# Editing a nanobody against a Burkholderiales phage tail protein

The target was a phage tail protein from Burkholderiales, possibly a single domain of it, and the binder was a 113-residue nanobody.

Target sequence: MAFNLTPTETFKETVTVNVKQANGGWKQDSYIGEFKRASEEERKALAALSDVDLVRDRLVGWSMKDDNKNDVPFTPENLDALCSFTAAVRETAVTFWQANLGAKQKN

Starting nanobody: QVQLVESGGGLVQPGRSLRLSCAASGYGLSRYSKAWYRQAPGKQRELVASILINDVPFYADSVKGRFTISRDNGKNTVYLQMNSLKPEDTAVYYCNVRNELYWGQGTQVTVSS

Computed backbone of the complex, before any changes:
């Protein structure tokens, strides 16, 4: 058994967002985000950021498809769109903290 | 369009100082953190310093106490003040905006006697 003191600089995690629909139902959307790991030194300063500022700082890539199965590229414009979508940016920030702190997502 | 232009590199003797500048132009860049990375020949690119949107700076252990990251009031230009330079600081220095999304072309810093 071993303990690696030098974890990877980034990690990937699935972000899942429940989206309220015009018909009153729910749709579950997801993407795989690539996140910049936060060190203990950084943690306090990052925790003081808004969800939007945190996501802009820590989300460094994604694997994302639209409803037509087309790739949604990681671009400034698409990141701005994600950040304007309140539920998406919040779940992205929550996912980042859960994964960075070692809390596994529940299935 | 986003453009990043680094300047201020050069050849200097150990113990001297240099100040690097990165002029950034483009929509919304003040909303993002900025960073300096460096890459020496045959090595991976490494973080040197970063500054968060709330102006909190972070430094690699190898440069703490010697280097200072800062930015101007408009948050469009980021600086790296490099004091007490060592041969180990020899590298190409890159400016980064939007957490590795945009990179400059780099500026060479060479520290040798």
């Amino acid at each position: 058994m071993a303990f690696n003191l030098t974890p990877t600089e980034t990690f990937k995690e699935t972000v899942t967002v429940n989206v309220k629909q015009a018909n009153g139902g729910w749709k579950q959307d997801s993407y795989i985000g690539e996140f910049k790991r936060a060190s203990e030194e950084e943690r306090k300063a990052l925790a003081a950021l808004s969800d939007v500022d945190l996501v802009r700082d820590r989300l460094v890539g994604w694997s994302m498809k639209d409803d037509n199965k087309n790739d949604v590229p990681f671009t400034p414009e698409n990141l701005d769109a994600l950040c304007s979508f309140t539920a998406a940016v919040r779940e992205t920030a929550v996912t980042f903290w859960q994964a960075n702190l070692g809390a596994k997502q529940k299935n | 369009q986003v453009q990043l232009v680094e300047s201020g590199g050069g050849l200097v003797q150990p113990g001297r100082s240099l100040r690097l500048s990165c002029a950034a132009s483009g929509y919304g860049l003040s909303r993002y953190s900025k960073a300096w990375y460096r890459q020496a020949p045959g090595k991976q690119r490494e973080l040197v310093a970063s500054i968060l949107i709330n102006d909190v700076p972070f430094y690699a252990d190898s440069v703490k106490g010697r280097f200072t990251i800062s930015r101007d009031n408009g948050k469009n230009t980021v600086y790296l003040q490099m004091n007490s330079l060592k041969p180990e600081d020899t590298a190409v220095y890159y400016c980064n905006v939007r957490n590795e999304l945009y990179w400059g072309q780099g500026t060479q810093v060479t520290v040798s006697s």

A structure prediction model produced every structure and binding outcome described here, and none was measured. Numbering runs sequentially along each chain rather than following an antibody scheme.

The starting design lay across a largely helical face of the target. In CDR1, R31 formed a salt bridge with target D80 while resting against the like-charged target R56. Binder Y32 packed against and hydrogen-bonded to that same arginine, and binder S33 hydrogen-bonded to target D57.

In CDR2, L52, N54, V56 and F58 covered the target stretch from E41 to L49, and I53 touched target D53. Framework K64 paired with target E41. In CDR3, N99 hydrogen-bonded to the backbone of target D57, E100 sat near target E9, and L101 and Y102 leaned on target P76.

Each mutant was built from, and compared with, the best design so far, called the template. Edits always refer to the binder.

## Mutant 1: N99->W/Y102->S

The predicted effect of N99->W/Y102->S on binding was unfavorable. In the template, N99 hydrogen-bonded to the target's D57 backbone and Y102 rested on target P76. The mutant had no reliable placement, so its new contacts were unknown. Tryptophan may have been too bulky for the asparagine's spot, or serine too small to cover the proline.

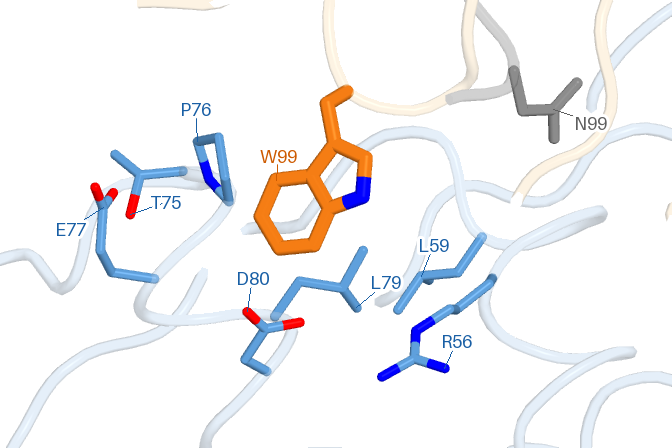
N99->W laid onto the template's pose near target R56, L59, P76 and D80, with the old side chain gray, the new one orange and target residues blue. Throughout, dashed lines are the polar contacts of just the one model drawn; the discussion ignores those that don't recur across predictions.

## Mutant 2: Y32->R/L52->F

For Y32->R/L52->F, computed binding was much lower, and the model could not settle on a pose. Y32 had lain against target R56, where another arginine could be repelled. L52 had packed on target A45 and L46, a spot that might not accommodate a rigid ring. Either edit could have been responsible.

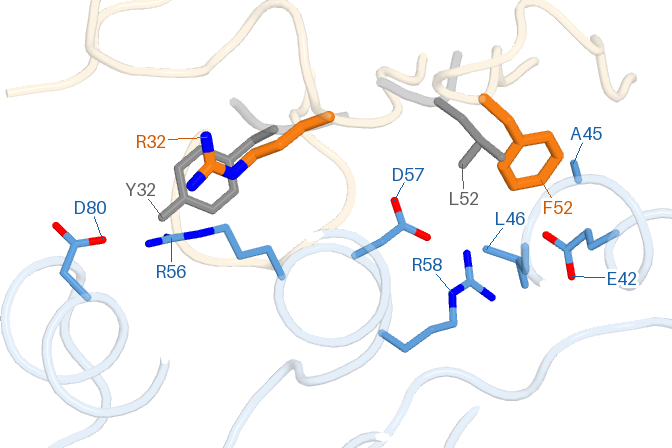
Y32->R/L52->F with target A45, L46, R56 and D57.

## Mutant 3: S33->N

With S33->N, the complex was predicted to be looser than with the template. Serine's hydroxyl had hydrogen-bonded to target D57. Asparagine can also donate a hydrogen bond, but it is longer and perhaps did not fit these surroundings. The pose was too uncertain to check.

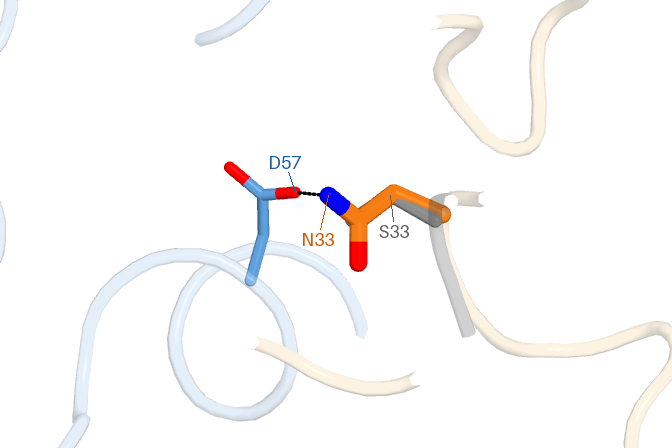
S33->N beside target D57.

## Mutant 4: R31->F/Y102->N

R31->F/Y102->N was expected to weaken binding sharply, and no trustworthy pose emerged. Phenylalanine would remove the like-charge pairing with target R56, but also the salt bridge to target D80. Asparagine, meanwhile, offered target P76 no ring to pack against. Their separate costs could not be told apart.

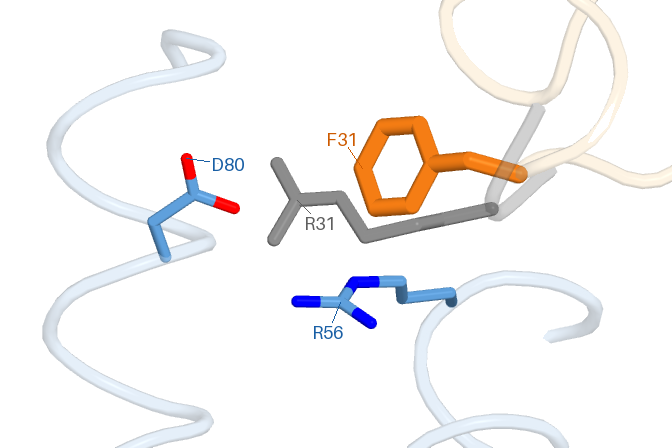
R31->F laid onto the template's pose, with target R56 and D80.

## Mutant 5: N54->P/N99->I

N54->P/N99->I had a strongly unfavorable effect on modelled binding, leaving the nanobody's position unresolved. N54 had touched target L49, and proline could have bent that part of CDR2. Isoleucine has no side-chain group to replace N99's hydrogen bond to the target's D57 backbone.

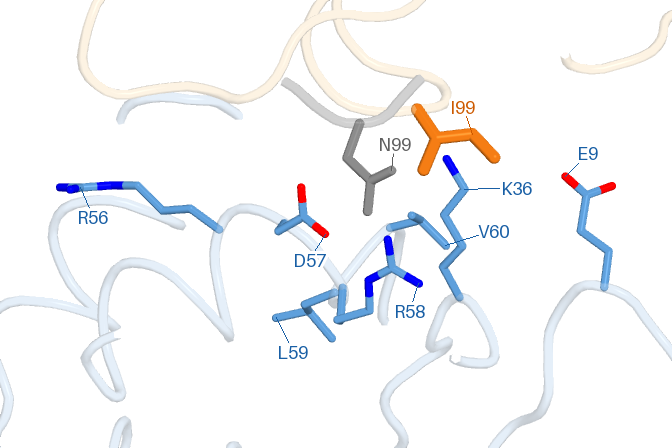
N99->I with target K36, D57, L59 and V60.

## Mutant 6: Y32->Q/N99->E

Predicted binding fell steeply for Y32->Q/N99->E, again without a dependable structure. Glutamine removed the ring that had lain on target R56. Glutamate brought a negative charge toward target D57 and, unlike asparagine, cannot normally donate a side-chain hydrogen bond. Both were plausible costs.

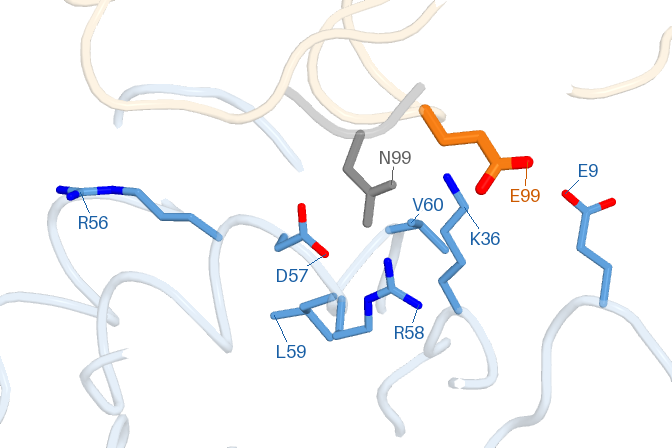
N99->E with target E9, K36, D57 and V60.

## Mutant 7: I53->V/E100->G

The modelled complex bearing I53->V/E100->G was likely tighter than the template's. Valine kept isoleucine's packing on target D53. E100 had sat close to target E9, whereas glycine made no lasting contact. Relief of that repulsion was a reasonable explanation, although neither edit was tested alone. Both were carried into the new template.

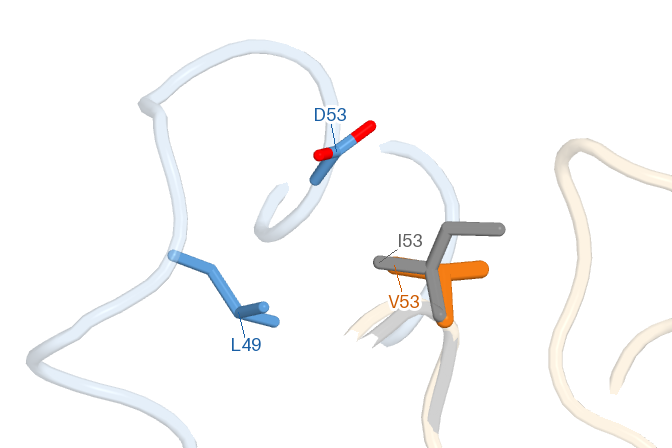
I53->V with target L49 and D53.

## Mutant 8: F58->I

F58->I weakened binding in the prediction. Phenylalanine had spread over target E41, E42 and A45, while isoleucine reached only E42. Even glutamates offer nonpolar carbons to pack against, and this single edit suggested that a broad ring covered them better than a short, branched side chain.

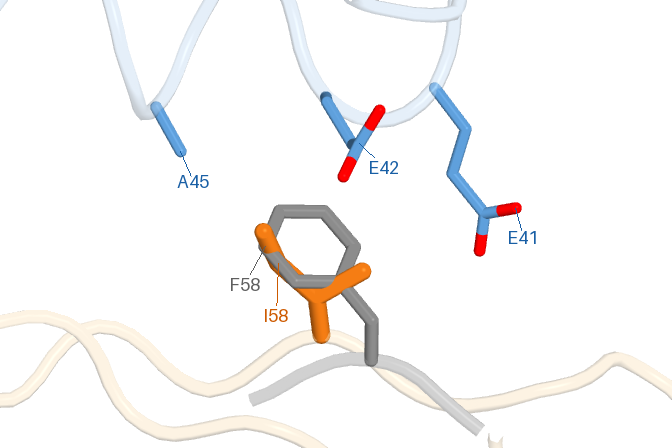
F58->I against target E41, E42 and A45.

## Mutant 9: F58->E/Y102->E

The computed effect of F58->E/Y102->E was very unfavorable, and the model found no convincing arrangement. The first edit replaced the ring on target E41 and E42 with a charge likely to repel both. Y102 only grazed target P76 in this template, so it had little packing to lose, though a further negative charge may also have hurt on this acidic face.

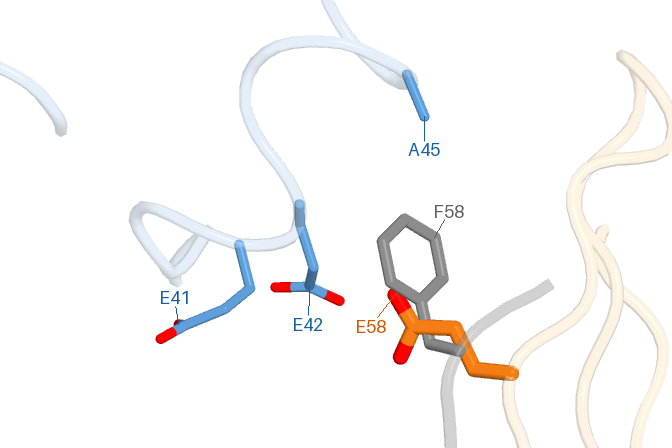
F58->E with target E41, E42 and A45.

## Mutant 10: Y32->L/F58->M

For Y32->L/F58->M, expected binding was far lower. Y32 had packed on target R56, and F58 on target E41, E42 and A45. Both replacements were hydrophobic, but neither had a flat aromatic face, which hinted that shape mattered. With the pose in doubt, that remained a guess.

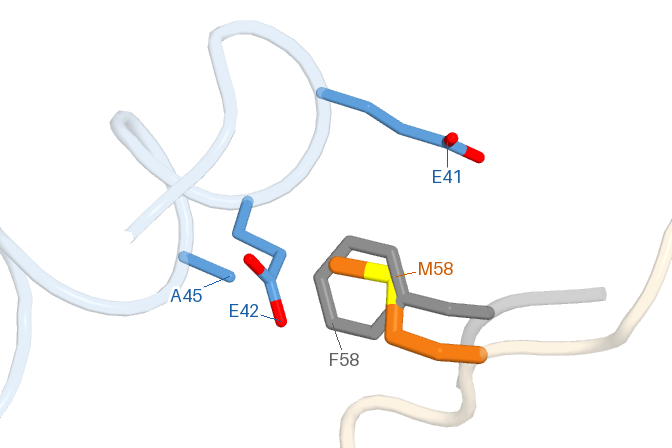
F58->M with target E41, E42 and A45.

## Mutant 11: R31->W/L52->Y

R31->W/L52->Y gave a complex predicted to be much looser, with no well-defined placement. Tryptophan could not reproduce R31's salt bridge to target D80. Tyrosine put a large, polar-tipped ring where leucine had fitted against target A45 and L46. Lost charge pairing, crowding or both may have contributed.

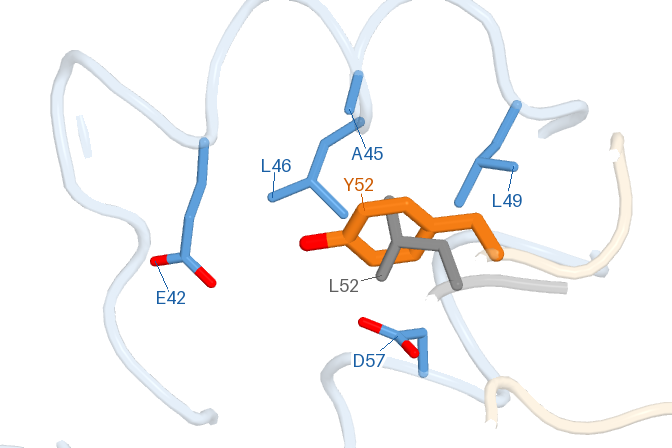
L52->Y with target E42, A45, L46, L49 and D57.

## Mutant 12: L101->F

L101->F strengthened predicted binding. Leucine had no persistent target contact in this template, whereas phenylalanine packed against target F74, T75, P76 and L79. The larger ring apparently reached a mostly nonpolar patch that leucine had left uncovered.

Elsewhere, binder R31 lost its packing on target R56 and its salt bridge to target D80, and binder R98 paired with D80 instead. This mutant became the template.

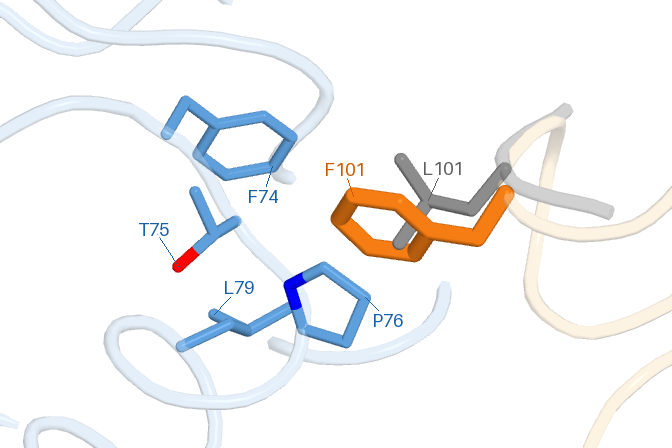
L101->F with target F74, T75, P76 and L79, the old binder laid onto the new pose.

## Mutant 13: S33->N/R98->G

The modelled effect of S33->N/R98->G was favorable. N33 kept serine's hydrogen bond to target D57, while glycine gave up R98's packing on target P76 and its salt bridge to D80. Binder R31 regained its contacts with target R56 and D80, and binder N99 now packed on target V60.

S33->N alone had been predicted to hurt the starting design, so its effect may have depended on its neighbors, or R98->G may have outweighed it. Removing R98 perhaps let the loops settle and freed D80 for R31. Both edits went into the template.

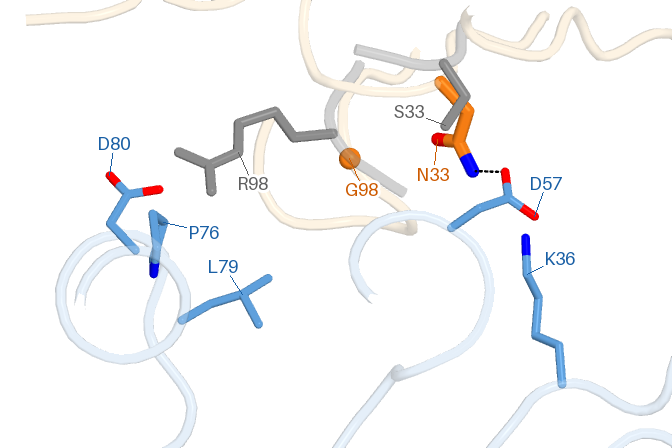
S33->N/R98->G with target K36, D57, P76 and D80.

## Mutant 14: L52->V/F58->I

With L52->V/F58->I, computed binding was much lower. Valine touched target L49 instead of leucine's partners, A45 and L46. Isoleucine again held on to target E42 but lost E41 and A45. F58->I alone had caused a smaller predicted loss on an earlier template, so thinning the cover on this helix at both positions probably compounded the damage.

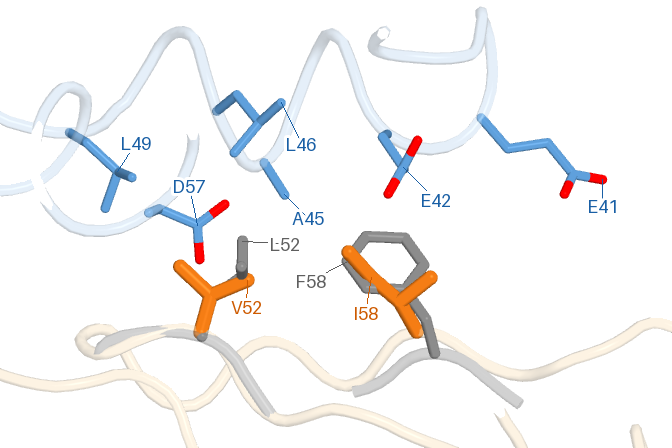
L52->V/F58->I with target E41, E42, A45, L46 and L49.

## Mutant 15: R31->M/L52->F

The complex carrying R31->M/L52->F was predicted to be far looser. Methionine still packed on target R56 and removed the like-charge pairing, but the salt bridge to target D80 was gone. Phenylalanine kept target A45 and L46 and also reached E42 and D57. That extra contact did not rescue the mutant, and a ring pressed against acidic residues may itself have been a cost.

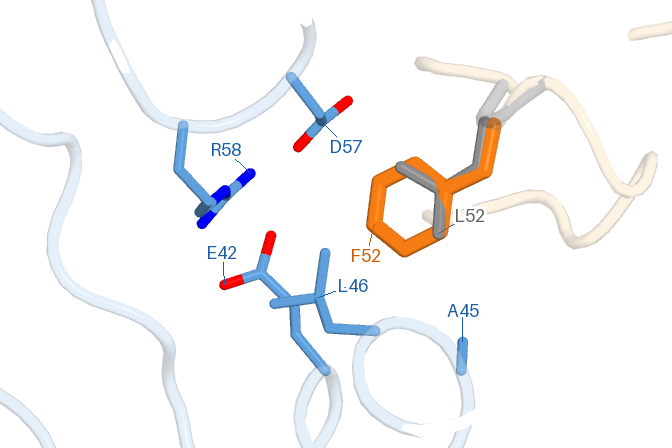
L52->F with target E42, A45, L46 and D57.

## Mutant 16: N54->P

N54->P greatly weakened modelled binding. In this template, asparagine hydrogen-bonded to the backbone of target A45 and packed on target L49. Proline lost the bond and only brushed L49.

The disturbance spread: binder L52 left target A45 and L46 for D57, and binder V56 came off A45. Proline restricts the backbone and cannot donate a hydrogen bond, so it probably reshaped CDR2.

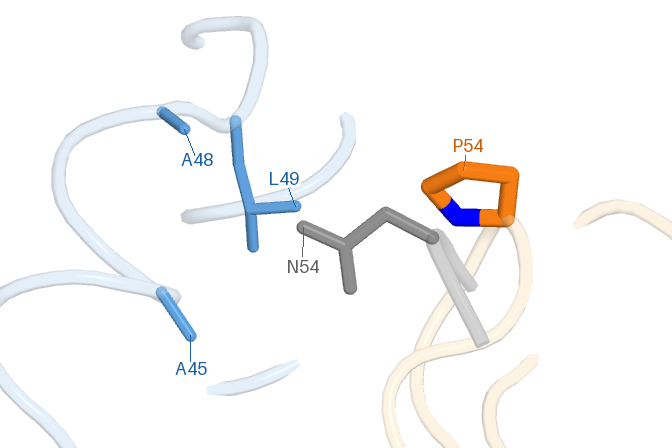
N54->P with target A45, A48 and L49.

## Mutant 17: F101->L/Y102->L

F101->L/Y102->L was strongly unfavorable for predicted binding. L101 still touched target F74, T75 and P76 but no longer reached L79, while L102 stayed on P76. Binder K64 lost its salt bridge to target E41.

Binder Y27 and Y32 gained hydrogen bonds to target D80, and Y32 picked up L79, but this did not compensate. The result was consistent with the earlier preference for phenylalanine at 101, though the edit at 102 may have shared the blame.

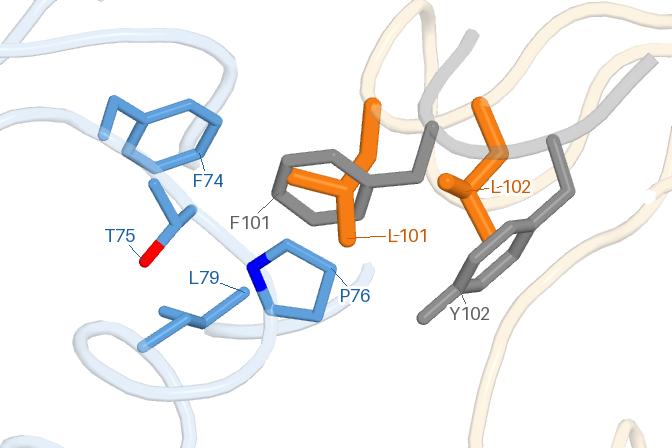
F101->L/Y102->L with target F74, T75, P76 and L79.

## Mutant 18: N33->S/G98->V

For N33->S/G98->V, binding was computed to be far lower. Serine kept the hydrogen bond to target D57, and neither glycine nor valine at 98 held a stable target contact. Binder Y27 and Y32 even gained hydrogen bonds to target D80, with Y32 also packing on R56.

The contacts did not explain the drop. Branched valine may have strained CDR3, or asparagine may have suited this template better than serine.

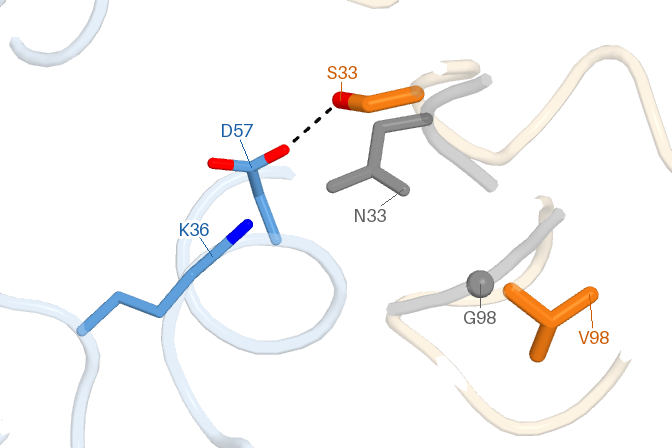
N33->S/G98->V with target K36 and D57.

## Mutant 19: N33->Y/F101->L

N33->Y/F101->L was predicted to loosen the complex greatly. Tyrosine lost the hydrogen bond to target D57 and found no regular partner, perhaps because it was too long. Leucine kept target F74 and P76 but gave up T75 and L79. Binder N54 also lost its hydrogen bond to the target's A45 backbone, so all three loops were affected.

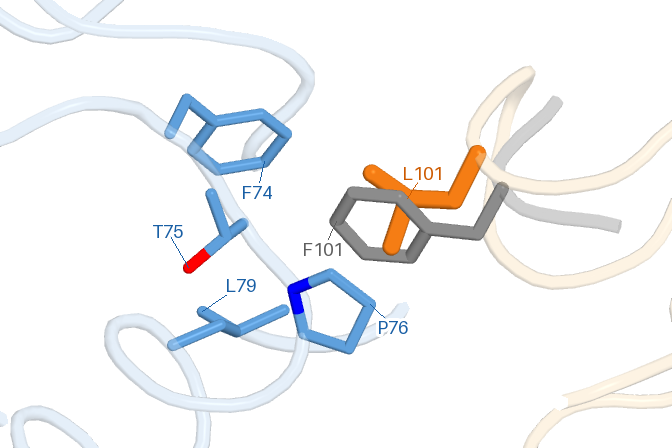
F101->L with target F74, T75, P76 and L79.

## The final design

The best design was mutant 13, which differed from the start by S33->N/I53->V/R98->G/E100->G/L101->F. Its predicted binding was far better than the starting nanobody's, and its interface was modelled with confidence.

Final nanobody: QVQLVESGGGLVQPGRSLRLSCAASGYGLSRYNKAWYRQAPGKQRELVASILVNDVPFYADSVKGRFTISRDNGKNTVYLQMNSLKPEDTAVYYCNVGNGFYWGQGTQVTVSS

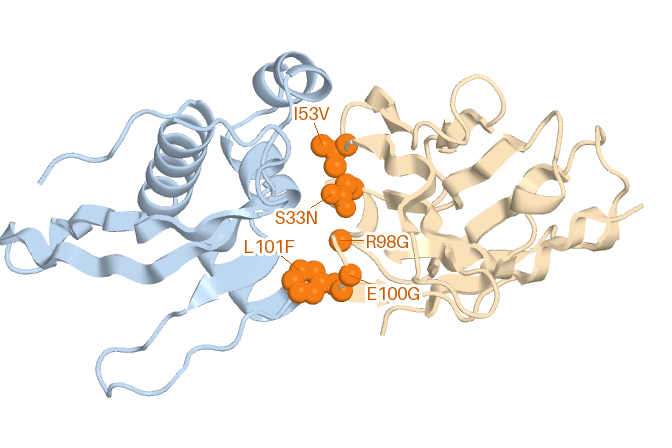
The whole final complex, with the target pale blue, the binder pale orange and side chains that differ from the start as orange spheres.

## What this target wants from a binder

The predictions favored phenylalanine at two binder positions, each supported by a single edit. F58 covered target E41, E42 and A45, and F101 covered target F74, T75, P76 and L79. Smaller aliphatic side chains covered less of both patches.

In CDR2, they also favored N54, which bonded to the target's A45 backbone, and a medium-sized leucine at 52 against target A45 and L46. V53 on target D53, V56 on A45 and the K64 salt bridge to E41 completed that side.

The favored polar contacts were binder R31 to target D80, a small hydrogen-bond donor at 33 for target D57, and N99, which bonded to target K36 and the D57 backbone while packing on V60. Tyrosines at 32 and 102 and glycines at 98 and 100 were also worth keeping. Most of these preferences, like that for L52, came from paired edits and were less certain.

The predictions argued against proline at 54, rings at 33 or 52, losing the positive charge at 31, and acidic side chains facing the target's glutamates and aspartates. Extra contacts alone did not make a design better: the favored one covered both packing patches while keeping its main polar partners.